The target is BetI, a helix-turn-helix transcriptional regulator from Ruegeria. The site is a mostly helical surface with some adjoining loops, and the binder is a 64-residue miniprotein built from two helices.

Target sequence: MPKLGMEPIRRDAIVKATIAELGVQKSLDVTVSQIAKRAGMSSALAHHYFGGKEQIFLAAMRRILSDFGAEARVQLSSAKPDERAQAIIRACFAPSCFTPDVIAAWMTFYVLAQTNDDALRLWQIYQSRIRSNLIHALRPLMRDPTKAAEDMIALIDGLYIHAALNAPQEPQLAVNHALRVMSVFLEAEK

Starting binder: MENFTEEEYMELLDELYYEALELYQKALEEFESEDFEKILKKFKEVLKKKEIVGKAYDKRFKDQ

Predicted structure:
């Protein structure tokens, strides 16, 4: 019988275990039983909290998106107005968000979003947010912030794919790559 | 809105930006609730307002 206040603790444990298990297996074939075992609970209890595997994956996706949002807020809080786009880029590759487990989870979420409408909606909400953030940051700095924002989003996605498929690289190398491309956009749009 | 200074436009765009961030977070939290569709609608409306205000700013301070 769960005690008062245990549900948030157990939901958090399942979400963390899901991301870790995705990092190990790199596959949608991860099972509720495997996740529950990693989280220190029975499969029956995990099903009680989330219903099924896809709901568990969606909860993990929401956690990753929420962590990106929180990291972006942190980076932006100390950014000069003309460096807000760089702060957003740094948030995307921050150590708290750009880990092997999270990168693997993203690859799995791209596959899931092709066949699961809720996953696609979460991805679209995320895309709308990052697009809006980058346009806002770039608007005072260039004539066409929309094109630059869209190009940077595509680059960021590509850098995540490369991190998943290539040899591990330091997050700062991905940041430096993205910032160099941003500098080209800023110079071209003076 | 057409009498806004450049700074006033930027302040309004900042307000819409922060409102959109709050609605984004709320949409994630309420994703499985019956309130989700109302939150998503407000999120899209704020983003549309931000786009309209941004285009007005661009037209006034960037177009020839």
């Amino acid at each position: 019988m769960p005690k008062l206040g245990m549900e948030p603790i157990r939901r958090d444990a399942i979400v963390k275990a899901t991301i870790a298990e995705l990092g190990v297996q790199k596959s949608l074939d991860v099972t509720v039983s495997q996740i529950a075992k990693r989280a220190g609970m029975s499969s029956a209890l995990a099903h009680h909290y989330f219903g099924g595997k896809e709901q568990i994956f969606l909860a993990a996706m929401r956690r990753i998106l929420s962590d990106f949002g929180a990291e972006a807020r942190v980076q932006l809080s100390s950014a000069k107005p003309d460096e807000r786009a760089q702060a957003i880029i740094r948030a995307c590759f921050a150590p708290s968000c750009f880990t092997p487990d999270v990168i693997a989870a993203w690859m799995t979420f791209y596959v899931l979003a092709q066949t699961n409408d809720d996953a696609l909606r979460l991805w679209q909400i995320y895309q709308s947010r990052i697009r809006s953030n980058l346009i806002h940051a770039l608007r005072p700095l260039m004539r066409d912030p929309t094109k630059a924002a869209e190009d940077m989003i595509a680059l960021i996605d590509g850098l995540y794919i490369h991190a998943a498929l290539n040899a591990p690289q330091e997050p700062q190398l991905a940041v430096n790559h993205a910032l160099r491309v941003m500098s080209v956009f800023l110079e071209a749009e003076k | 809105m057409e009498n806004f200074t450049e700074e006033e436009y930027m302040e309004l765009l900042d307000e819409l930006y922060y409102e959109a961030l709050e609605l984004y977070q709320k949409a994630l939290e309420e994703f499985e609730s019956e309130d989700f569709e109302k939150i998503l609608k407000k999120f899209k409306e704020v983003l549309k307002k931000k786009e309209i205000v941004g285009k007005a700013y661009d037209k006034r301070f960037k177009d020839q």

All structures and effects on binding here are a model's predictions, presumably sensible but not measured. Each variant is compared with the baseline, the best design so far, and every swap is in the binder.

Problem: What does F31M+K50Q+K62S do to the starting design?

Solution: It underperforms in silico. M31, in the loop between the helices, still rests on the target's R62 and L122 but loses D118. Q50 keeps a hydrogen bond to target S132 but leaves H136, and the short S62 gives up the lysine's hydrogen bonds to the backbone of target R139 and M142. Each swap thins the interface, so they may share the blame.

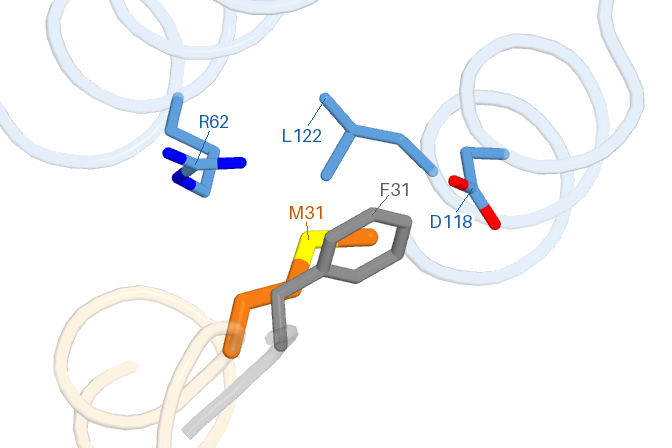
F31M beside target R62, D118 and L122, with the old side chain gray, the new one orange and target residues blue. Only one of the repeated predictions is pictured each time, with dashes for its possible hydrogen bonds; the text goes by what most predictions agree on, which may be fewer bonds.

Problem: How does L21I+E32R+E37Q fare?

Solution: It is predicted to be very harmful, and the model cannot place the binder reliably. In the baseline, L21 lies against target R129, while E32 and E37 form salt bridges with target R62 and R121. Removing both acids, and putting a positive charge where an arginine faces the binder, is a plausible cause.

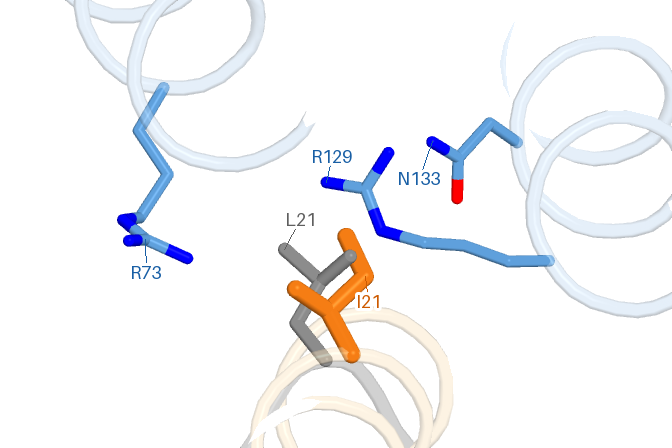
L21I overlaid on the baseline's pose, near target R73, R129 and N133.

Problem: What about D58E+K62E+Q64M, at the binder's C-terminal end?

Solution: This variant badly underperforms in silico, with no trustworthy pose. D58 normally pairs with target R139, and Q64 only grazes target R143. The binder's K62 donates hydrogen bonds to the target's backbone, which a charged glutamate cannot do. That may matter most, but the swaps are not separated.

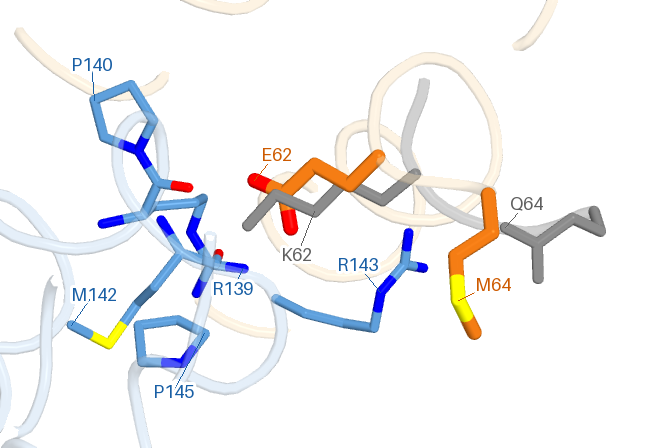
K62E and Q64M overlaid on the baseline's pose, near target R139, P140, M142, R143 and P145.

Problem: What happens with A27L, in the first helix?

Solution: The swap is predicted to be severely harmful, leaving the binder's placement uncertain. A27 has no lasting contact with the target, so lost contacts do not explain this. The larger leucine might disturb local packing in this design.

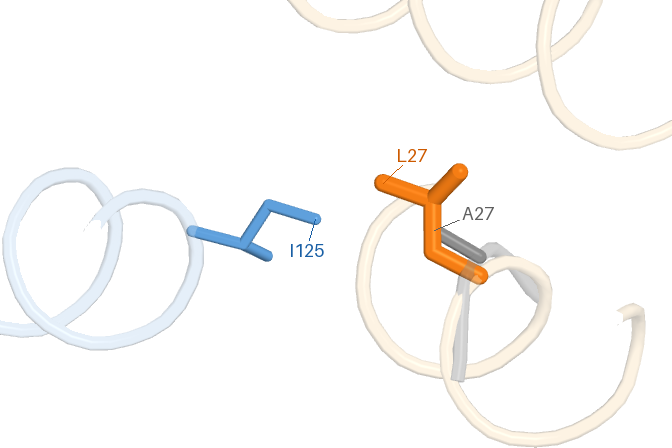
A27L overlaid on the baseline's pose, near target I125.

Problem: How does M10Y+L21D+Y24W, along the first helix, compare?

Solution: It outperforms the baseline in silico and takes its place. Y10 keeps the methionine's contact with target P140 and adds hydrogen bonds to R84 and the backbone of H136. D21 replaces a leucine lying on target R129 with an acid that forms salt bridges to both R73 and R129. W24 trades a hydrogen bond to the backbone of target L65 for broader packing across L65, G69, I125 and R129. An acid between arginines and a large ring on a partly nonpolar patch both make chemical sense, though this variant cannot divide the credit.

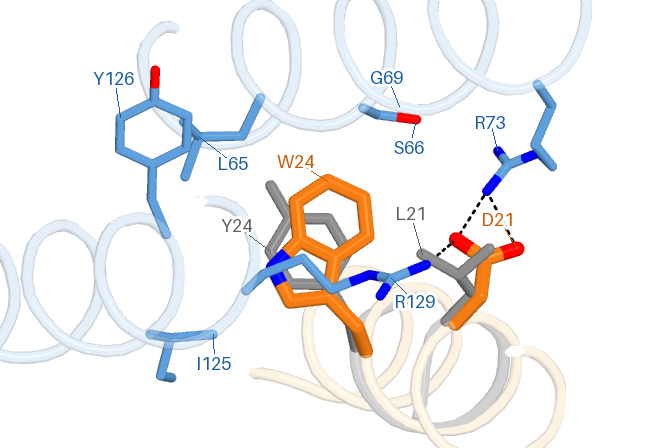
Y24W and L21D among target L65, S66, G69, R73, I125, Y126 and R129.

Problem: What is the effect of Q25R, also in the first helix?

Solution: It is predicted to be harmless, with no real gain, and is not kept. Q25 hydrogen-bonds to target S66 and R73, whereas R25 only brushes R73. Those bonds appear dispensable.

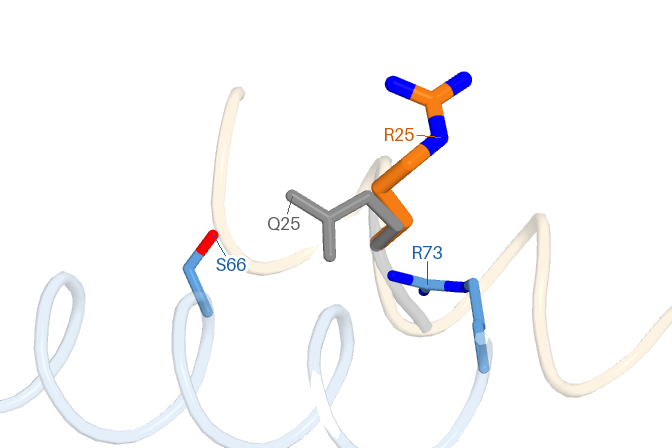
Q25R next to target S66 and R73.

Problem: And L13M, earlier in the same helix?

Solution: This swap is predicted to be helpful and joins the baseline. L13 hardly reaches target H136 and R139, but the longer, flexible methionine settles against H136. The binder's Y9 now packs on target R139 and P140 and hydrogen-bonds to the H136 backbone, while Y10 loses its hold on H136 and its hydrogen bond to R84. The gain may come from this whole rearrangement.

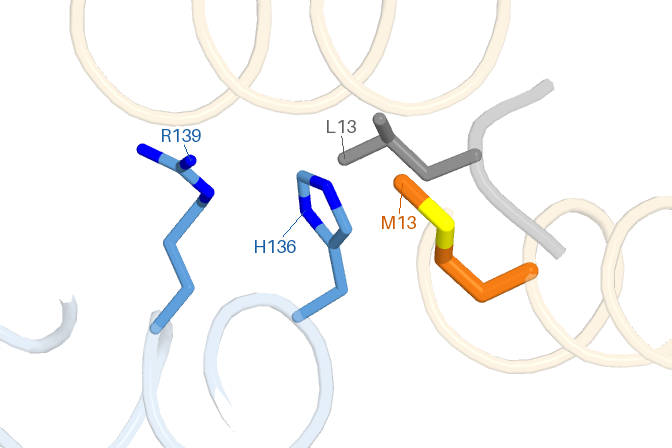
L13M beside target H136 and R139.

Problem: What if D21L restores the original leucine?

Solution: The variant underperforms by a wide margin in silico, and no dependable pose emerges. Leucine cannot reproduce the aspartate's salt bridges to target R73 and R129. Since this swap stands alone, it suggests that the current design relies on that acid, even though the starting design could be placed without it.

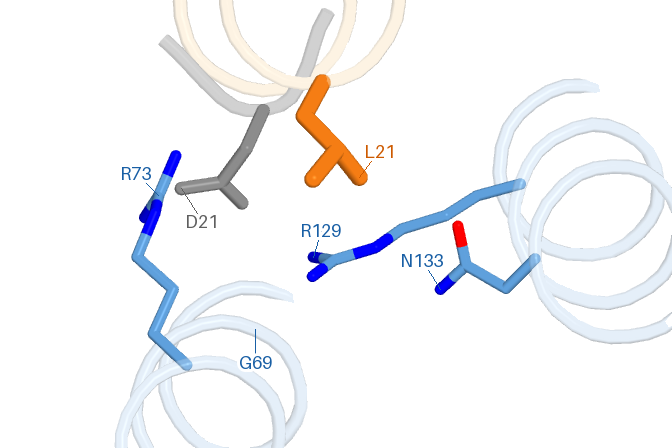
D21L near target G69, R73, R129 and N133.

Problem: How does L47Y+K50N+K62Q, in the second helix, turn out?

Solution: It is predicted to be strongly harmful. Y47 extends from target S128 to S132 and R131, and Q62 preserves the hydrogen bonds to the target's backbone. The short N50, however, loses target S132, N133 and H136, and the binder's Y9 disengages. Lost reach at position 50 is one possible cause.

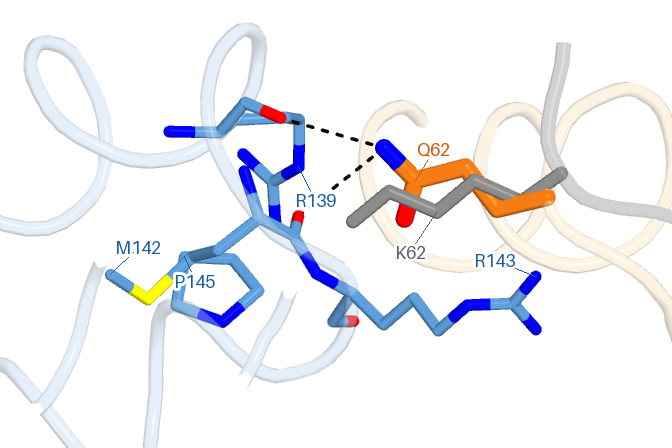
K62Q near target R139, M142, R143 and P145.

Problem: What comes of D21P+L28M+F43Q?

Solution: In silico, it greatly underperforms. P21 loses the salt bridges to target R73 and R129, and proline tends to distort a helix. Q43 no longer packs against target R129 as the phenylalanine does. M28 keeps target L65 and S66 and adds R62, so the other two swaps are the likelier culprits.

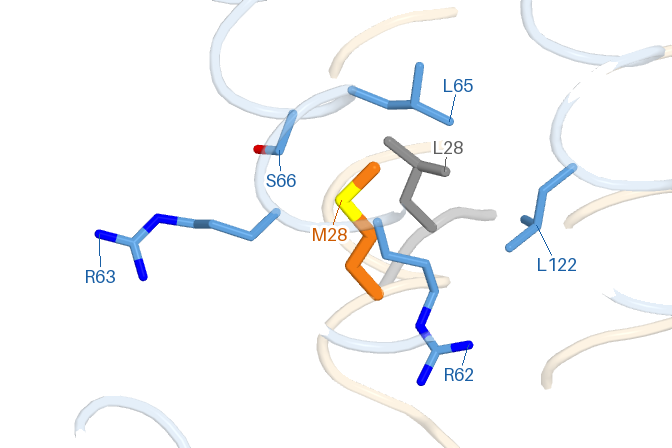
L28M among target R62, R63, L65, S66 and L122.

Problem: Does V53A, in the second helix, change anything?

Solution: The swap is predicted to be neutral, and the baseline stays. Neither side chain makes steady contact with the target. The binder's Y9 also loses its contacts here, at no apparent cost, so they are not always needed.

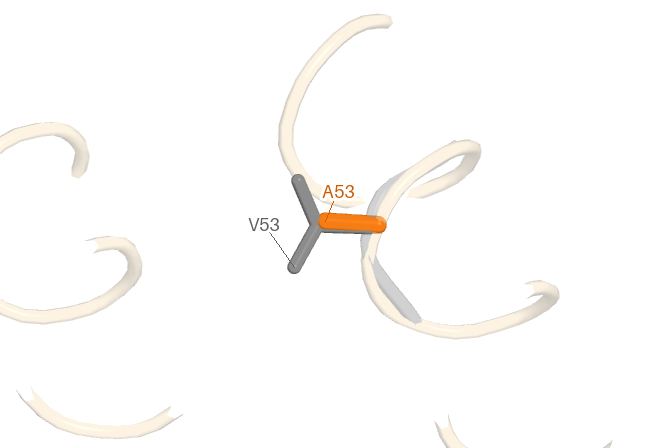
V53A, with no target residue close enough to be drawn.

Problem: How does Y9E, near the binder's N-terminus, perform?

Solution: It is predicted to be very harmful. E9 abandons the tyrosine's contacts with target H136, R139 and P140. V53A tolerates that loss, so the wider shift may matter more: binder M13 leaves target H136, L47 leaves S128, and K50 loses its bond to N133. Having an arginine nearby evidently does not guarantee an acid a partner.

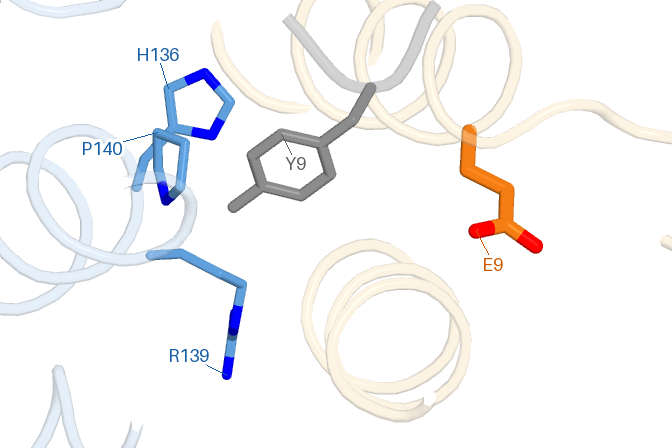
Y9E near target H136, R139 and P140.

Problem: What does D14E+E32D+G54Q do?

Solution: The variant heavily underperforms in silico. E14 and D32 keep their salt bridges to target R84 and R62, and E14 adds a hydrogen bond to H136. Q54 bonds to and packs on target R139, which glycine only skims. The binder's Y9 lets go, but the contacts do not explain so large a drop.

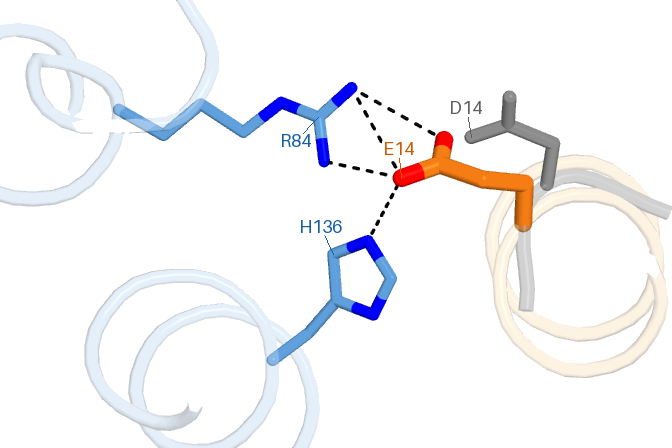
D14E near target R84 and H136, with the old binder overlaid on the new pose.

Problem: What follows from the charge reversal K50E?

Solution: It is predicted to be harmless but brings no advantage, so K50 remains. E50 still hydrogen-bonds to target S132 and packs on H136, losing only the bond to N133. Given that the shorter N50 loses touch entirely, a long polar side chain seems to count for more here than its charge.

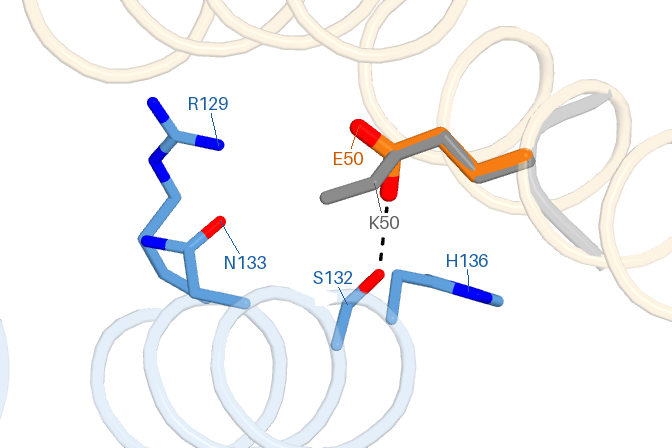
K50E beside target R129, S132, N133 and H136.

Problem: What about F36D, near the start of the second helix?

Solution: This one underperforms in silico. F36 packs on target R121 and I125, while D36 gains a salt bridge to R121 but leaves I125. The binder's E32 also ends up near the like-charged target D118. The new salt bridge apparently fails to repay the lost nonpolar packing.

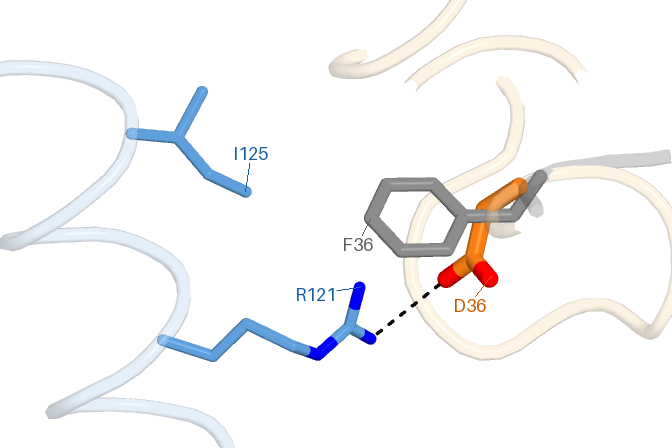
F36D next to target R121 and I125.

Problem: How does Y9F+E51R+K62Y compare?

Solution: It is predicted to be highly harmful. F9 lacks the tyrosine's hydroxyl and drifts off target H136, R139 and P140. R51 makes no steady contact where the glutamate grazes target H136 and R139. Y62 still bonds to the target's backbone and packs on M142 and R143. As with Y9E, binder M13 leaves H136 and K50 loses N133, which points toward position 9 without isolating it.

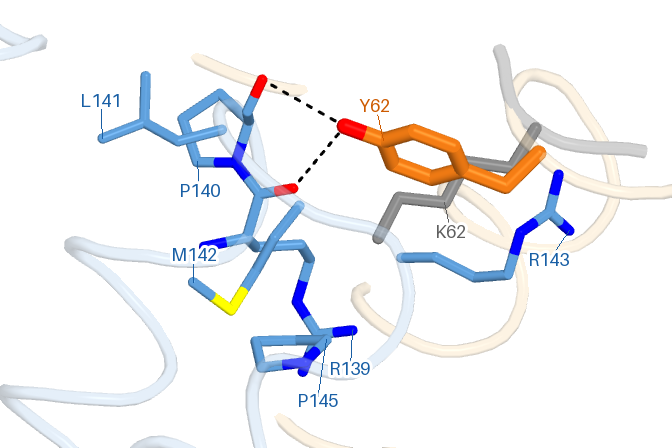
K62Y near target R139, P140, L141, M142, R143 and P145.

Problem: What is the result of A20E+Q25R+A27L, in the first helix?

Solution: It outperforms the baseline in silico, and all three swaps are kept. E20 packs on target R129 and forms a salt bridge with it, where alanine has no steady contact. R25 gives up target S66 and lies against R73 despite their like charges, and L27 just brushes target I125. Q25R alone is neutral and A27L alone is predicted to be very harmful in the starting design, so E20 is the likeliest source of the gain, though it is never tested alone. The cost of L27 apparently depends on its surroundings.

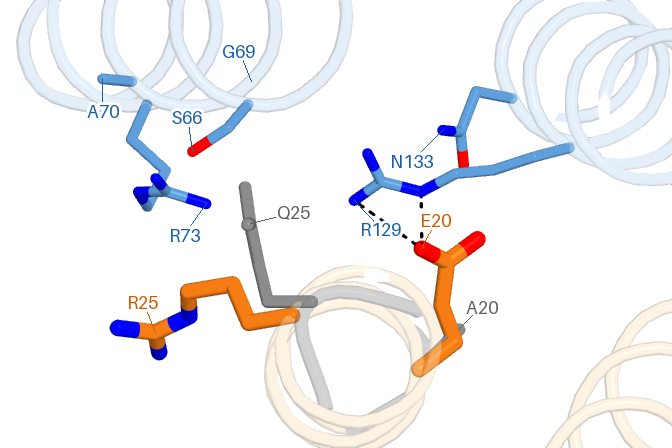
Q25R and A20E near target S66, G69, A70, R73, R129 and N133.

The best design overall carries M10Y+L13M+A20E+D21's parent swap L21D+Y24W+Q25R+A27L. It far outperforms the starting design in silico, and its interface is predicted with confidence.

Final binder: MENFTEEEYYELMDELYYEEDELWRKLLEEFESEDFEKILKKFKEVLKKKEIVGKAYDKRFKDQ

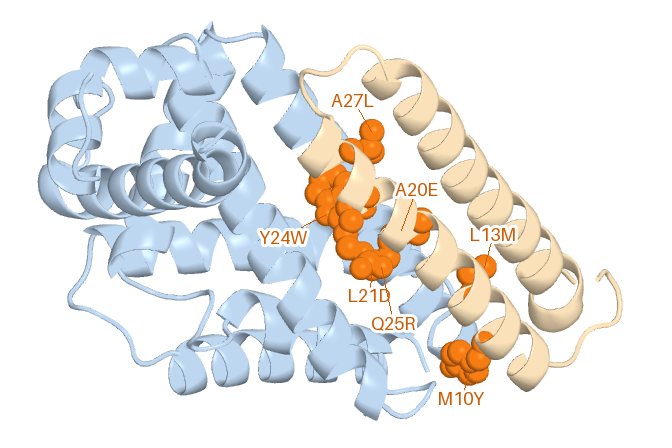
The final complex, with the target pale blue, the binder pale orange and side chains that differ from the start as orange spheres.

The predictions favor a binder that meets this arginine-rich surface with well-placed acids. The clearest case is D21, between target R73 and R129, probably supported by E20. Binder D14, E37 and D58 pair with target R84, R121 and R139, though none is tested alone.

They also favor large nonpolar side chains around target L65, L122 and I125, supplied by binder W24, L28, F31, F36, L40 and F43. Around target H136 and P140, the preferred set is Y9, Y10 and M13. Position 50 seems to need a long polar residue of either charge, and position 62 a hydrogen-bond donor that reaches the backbone near target R139 and M142. Positions 25 and 53 tolerate the swaps tried.

The predictions argue against removing the acid at 21, replacing Y9, or trading the ring at 36 for a charge. Extra contacts alone do not ensure a predicted gain, and a swap such as A27L needs judging again whenever the design around it changes.